Engineer: The target is a eukaryotic transmembrane protein, possibly a single domain of it, with this sequence: MNPSIWFSIGGLSGAAAIGFGAFGGHGLQNRVKEAKMLENWKTASYYHLINSVALLLVPFSKYHHIAGPLLASGTLLFSGSLYAMVLTDNRKLGMITPIGGLAMMGGWAALGLGARLPPSFV

The starting minibinder is: DLLRFQLRFAINIVRSIIDANPDGDEAVRVRARAALTALEVAAREMDFPDEDIDEIEELLRRVQ

Analyst: Every structure and outcome here is computed from models of the binding interface, not measured.

Engineer: What does R31F, in the binder's second helix, do?

Analyst: Predicted affinity falls sharply. The binder's Arg31 lies against the target's Phe7 and Phe60, so another aromatic ring might seem a natural partner. With Phe31, however, the prediction finds no reliable binding arrangement, leaving no contacts to interpret. A rigid ring may be a poor substitute for arginine's flexible, charged chain.

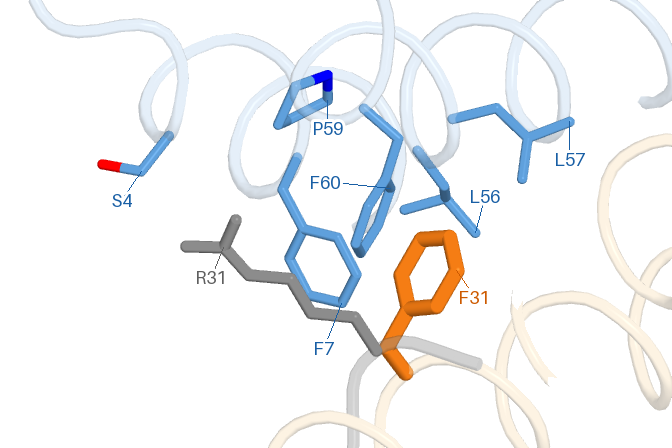
R31F is shown with the old side chain in gray, the new one in orange and target residues, including Phe7 and Phe60, in blue. These views use one predicted model apiece and draw its polar contacts as dashes; the text goes by what most predictions agree on, which may be fewer bonds.

Engineer: And L3Y, near the start of the first helix?

Analyst: That variant is inferior by the score. Leu3 touches the target's Tyr46, Tyr47 and Ile50. The new tyrosine keeps both aromatic neighbors and adds a backbone hydrogen bond with Tyr47, but gives up Ile50, while the binder's Ala38 loses target Val53. The bond apparently does not make up for the lost nonpolar packing.

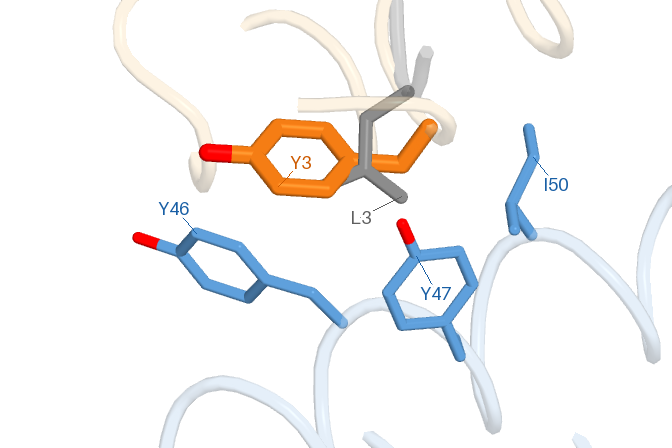
L3Y is shown with the target's Tyr46, Tyr47 and Ile50.

Engineer: How does A10T, further along that helix, compare?

Analyst: It comes out about level in the prediction. Ala10 rests on the target's Trp108, whereas threonine meets Leu57 instead. The binder's Ala35 also gains target Leu56, and its Ala38 loses Val53. This looks like an even exchange, and the parent stays.

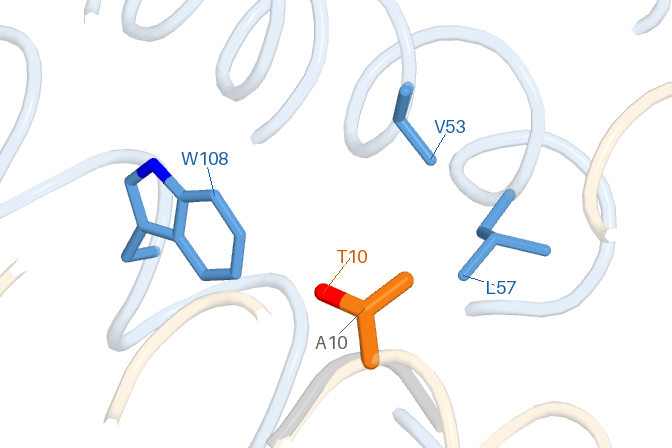
A10T appears beside the target's Val53, Leu57 and Trp108.

Engineer: What about A20F?

Analyst: The variant comes out behind in the prediction. Ala20, in the first helix, has no consistent partner on the target, and phenylalanine reaches the target's Pro118. Aromatic rings often stack well on proline, so that contact does not explain the decline.

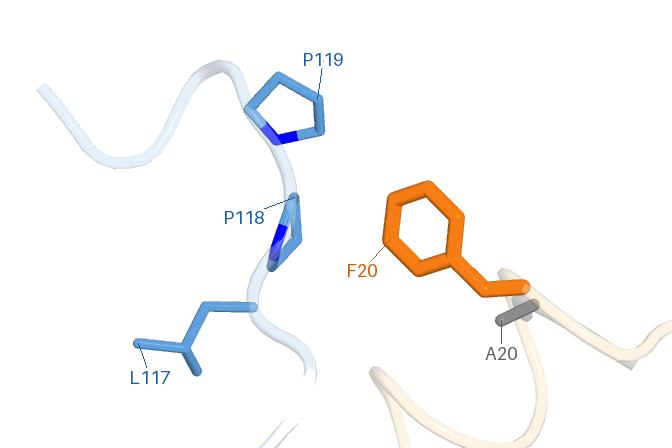
A20F is drawn with the target's Leu117, Pro118 and Pro119.

Engineer: What happens with A10F?

Analyst: It is far inferior by the score. Where alanine touches only Trp108, the ring reaches the target's Val53, Ala54 and Leu57 as well, but the binder's Leu7 comes away from target Ile50. The nonpolar chemistry suits this patch, so I suspect the ring's shape disturbs the packing beside it.

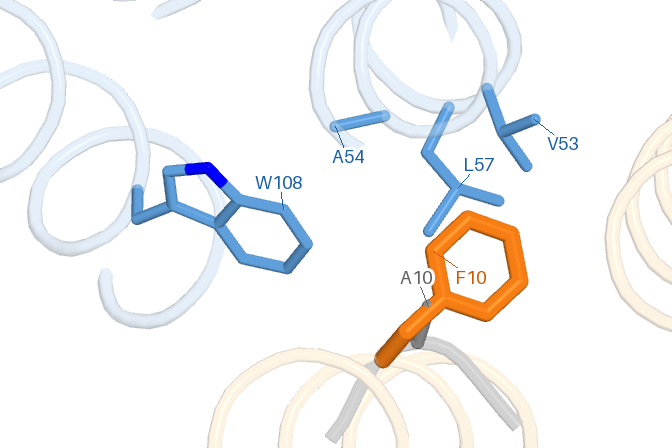
A10F is shown among the target's Val53, Ala54, Leu57 and Trp108.

Engineer: And V14W, one helical turn along?

Analyst: There is a large drop in predicted affinity. Val14 sits against the target's Leu57, and with tryptophan the binder has no dependable modelled placement. A spot that accommodates valine may lack room for a double ring.

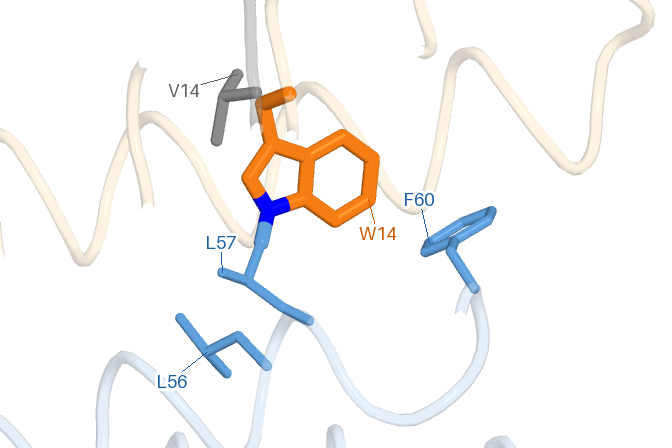
V14W appears with the target's Leu56, Leu57 and Phe60.

Engineer: How does A34V fare, in the second helix?

Analyst: Predicted affinity rises, and this variant becomes the parent. Both alanine and valine touch the target's Phe7, so there is no new partner, and the binder's Ala38 even loses its hold on target Val53. Valine's extra methyl groups plausibly cover the aromatic ring more fully.

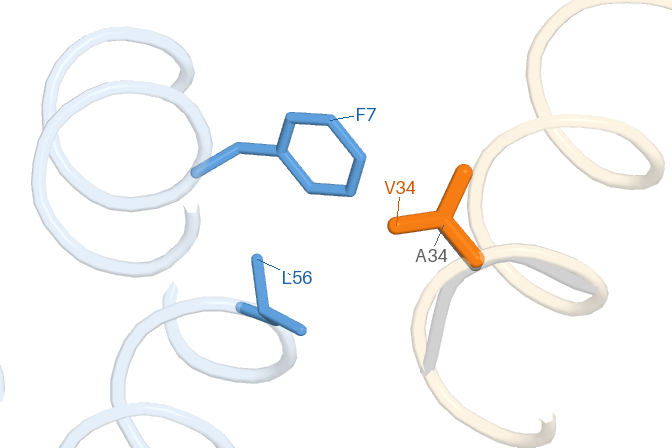
A34V is drawn beside the target's Phe7 and Leu56.

Engineer: What does A38K do to that parent?

Analyst: It puts the design far behind in the prediction. Ala38 only grazes the target's Val53 and Leu56. Lysine makes firmer contact with Leu56, but brings a charge to a nonpolar surface. The likely cost is crowding, or taking that charge out of water with nothing to balance it.

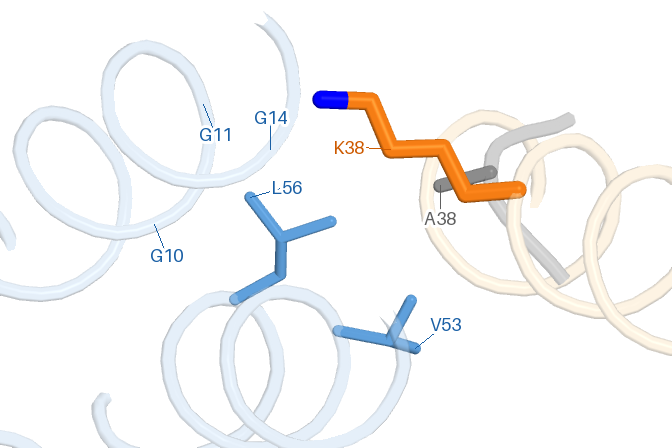
A38K is shown with the target's Gly10, Gly11, Gly14, Val53 and Leu56.

Engineer: And A32L, in the same helix?

Analyst: This one is superior by the score. Ala32 makes no lasting contact, while the longer leucine reaches the target's Phe60. Burying more of that ring probably outweighs the contact lost between the binder's Ile13 and target Leu57. The parent now carries A34V and A32L.

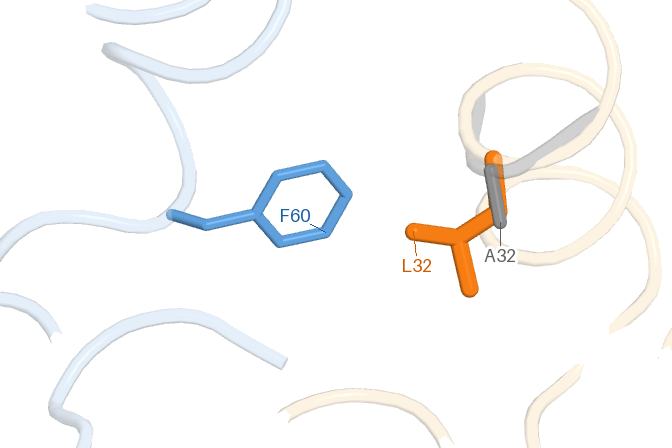
A32L appears next to the target's Phe60.

Engineer: What comes of R31E?

Analyst: Predicted affinity falls steeply. In this parent Arg31 lies on the target's Phe7, and glutamate touches both Phe7 and Phe60. Elsewhere, the binder's Gln6 gains Tyr47 and its Ala38 regains Val53, but its Leu3 loses Ile50 and its Ile13 loses Ala115. Charge may matter, since the electron-rich face of an aromatic ring favors a positive neighbor over a negative one.

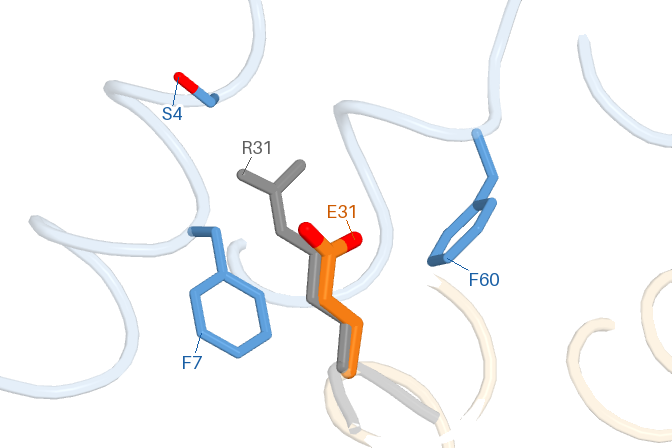
R31E is drawn with the target's Ser4, Phe7 and Phe60.

Engineer: And R31D, with the shorter acid?

Analyst: It comes out behind in the prediction, though less severely. Aspartate keeps the contact with target Phe7, and the binder's Ile13 picks up target Leu117, so lost partners are not the explanation. Phenylalanine and both acids all trail arginine, which suggests that its positive charge and long reach suit this site.

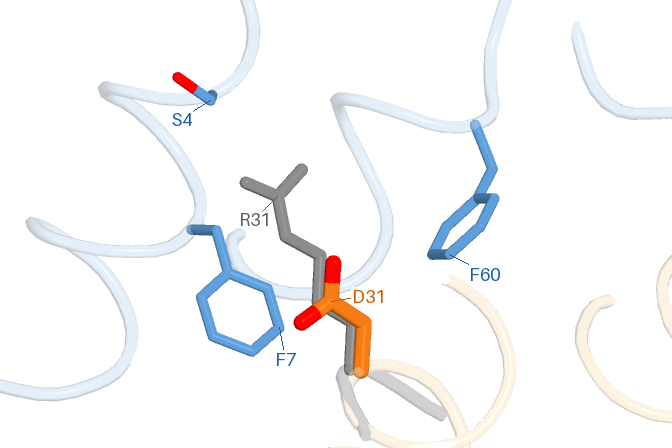
R31D is shown near the target's Ser4, Phe7 and Phe60.

Engineer: Back in the first helix, what does I17A do?

Analyst: The variant is much inferior by the score. Ile17 leans on the target's Phe60, and alanine no longer holds any stable contact. The binder's Val28 loses Phe60 too, so shortening one side chain seems to loosen the whole cluster around that ring.

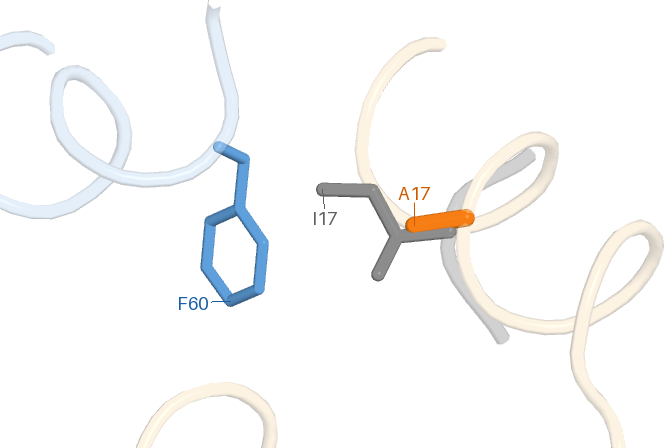
I17A appears with the target's Phe60.

Engineer: How does A10L compare?

Analyst: It comes out ahead in the prediction and joins A34V and A32L in the parent. Leucine keeps alanine's contact with the target's Trp108 and extends to Ile50, Val53, Ala54 and Leu57, while the binder's Ala38 settles back onto Val53. Leucine seems large enough to span this hydrophobic patch, unlike threonine, and easier to fit than phenylalanine.

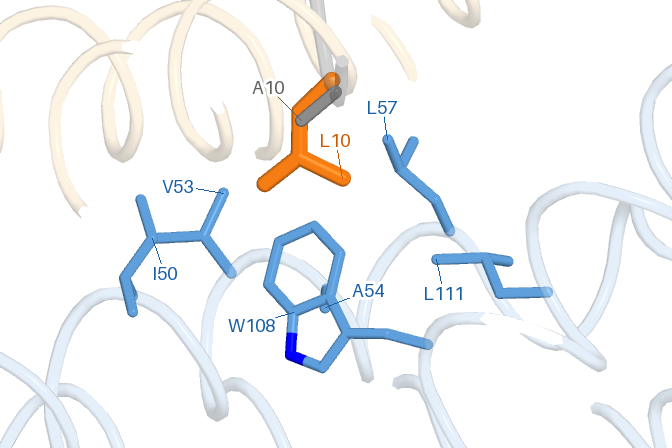
A10L is drawn among the target's Ile50, Val53, Ala54, Leu57, Trp108 and Leu111.

Engineer: What about I17R?

Analyst: Predicted affinity is essentially unchanged. Like isoleucine, arginine lies against the target's Phe60, and it adds a hydrogen bond to that residue's backbone. The binder's Phe9 also gains target Leu117. These additions may just offset the cost of confining a flexible, charged chain. The parent keeps Ile17.

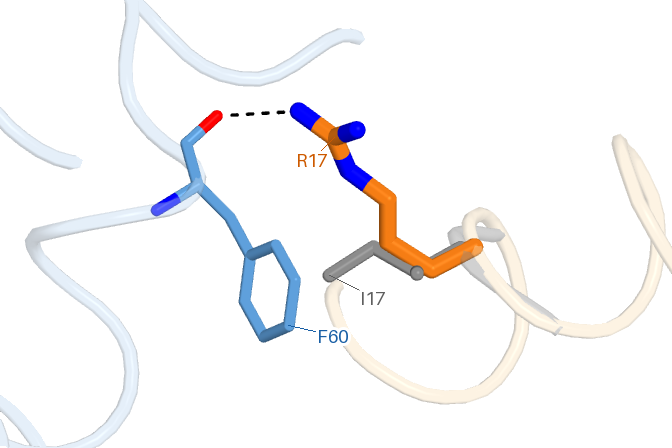
I17R is shown beside the target's Phe60.

Engineer: And L39Q, in the second helix?

Analyst: The score has it roughly tied with the parent, which stays. Leu39 rests on the target's Val53, while the polar glutamine only brushes Val53 and Leu57. The binder's Gln6 and Leu10 both lose target Ile50 as well. The contacts do not explain why this costs so little.

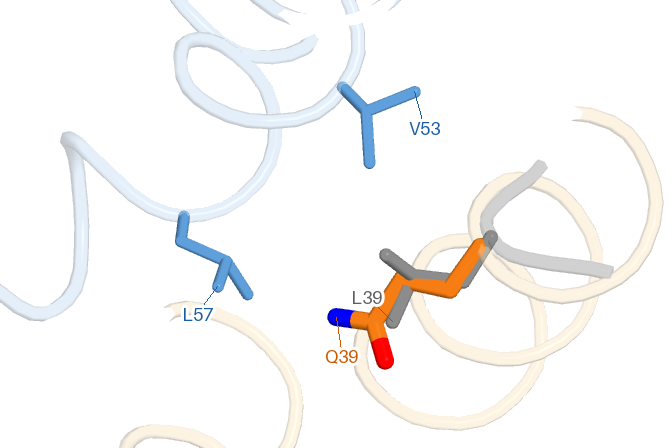
L39Q appears with the target's Val53 and Leu57.

Engineer: What does I17T do?

Analyst: It is neither ahead nor behind in the prediction, so the mutation is not kept. Threonine branches near the backbone, as isoleucine does, and still touches the target's Phe60. Taken with arginine and, in an earlier parent, alanine, this suggests that reaching Phe60 matters more than being strictly hydrophobic.

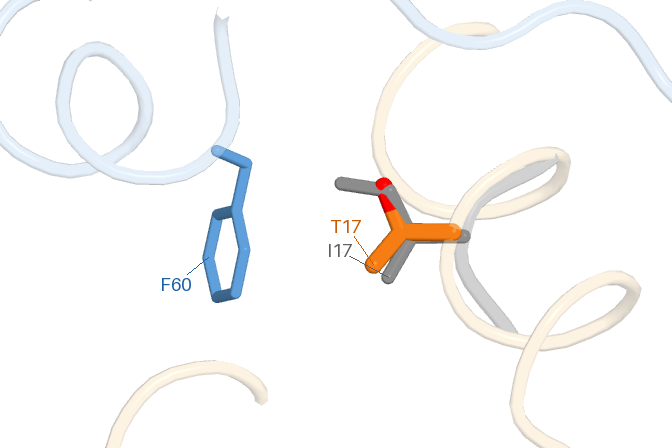
I17T is drawn next to the target's Phe60.

Engineer: And the mutation L10F?

Analyst: Predicted affinity falls. Phenylalanine retains the target's Val53, Ala54, Leu57 and Trp108 but misses Ile50. The binder's Gln6 gains Tyr47 and its Ile13 gains Gly112, while its Leu7 loses Ile50 and its Ala35 loses Leu57. Leu7 also lets go in A10F, which supports the idea that a ring here displaces neighboring packing.

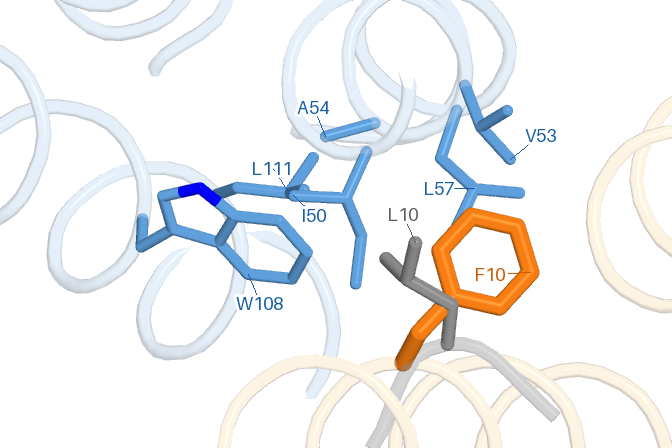
L10F is shown among the target's Ile50, Val53, Ala54, Leu57, Trp108 and Leu111.

Engineer: Which design is best overall?

Analyst: The one carrying A10L, A32L and A34V. It is far ahead of the start in the prediction, and its interface is modelled with confidence. Its sequence is: DLLRFQLRFLINIVRSIIDANPDGDEAVRVRLRVALTALEVAAREMDFPDEDIDEIEELLRRVQ

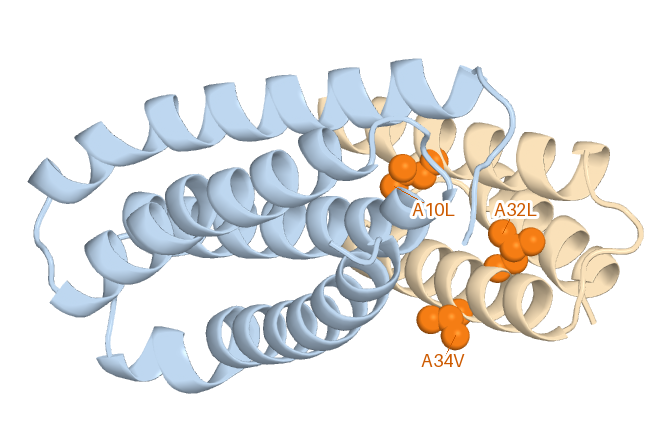
The final complex is shown with the target in pale blue, the binder in pale orange and the side chains that differ from the start as orange spheres.

Engineer: So what does this target want from a binder?

Analyst: The predictions favor two helices presenting closely fitted, mostly nonpolar side chains. On the binder's first helix, Leu2, Leu3, Gln6 and Leu7 cover the target's Tyr46, Tyr47 and Ile50 between them. Phe9, Leu10, Ile13 and Val14 cover the stretch around target Leu57, Trp108 and Ala115, with leucine the best residue tried at position 10.

The target's Phe7 and Phe60 are best surrounded. That favors arginine at binder position 31, leucine at 32, valine at 34, and a side chain at 17 that reaches Phe60, whether isoleucine, threonine or arginine. Further along the second helix, Ala38 and Leu39 meet target Val53, with glutamine tolerated at 39. The binder's Ala42, Glu45 and Met46 lie by target Tyr46 and Leu49, though their preferences are untested.

The predictions disfavor the aromatic replacements tried at binder positions 3, 10, 14, 20 and 31, acids at 31, lysine at 38 and alanine at 17. What they reward is modest growth, from alanine to valine or leucine, where a hydrophobic target surface lies within reach.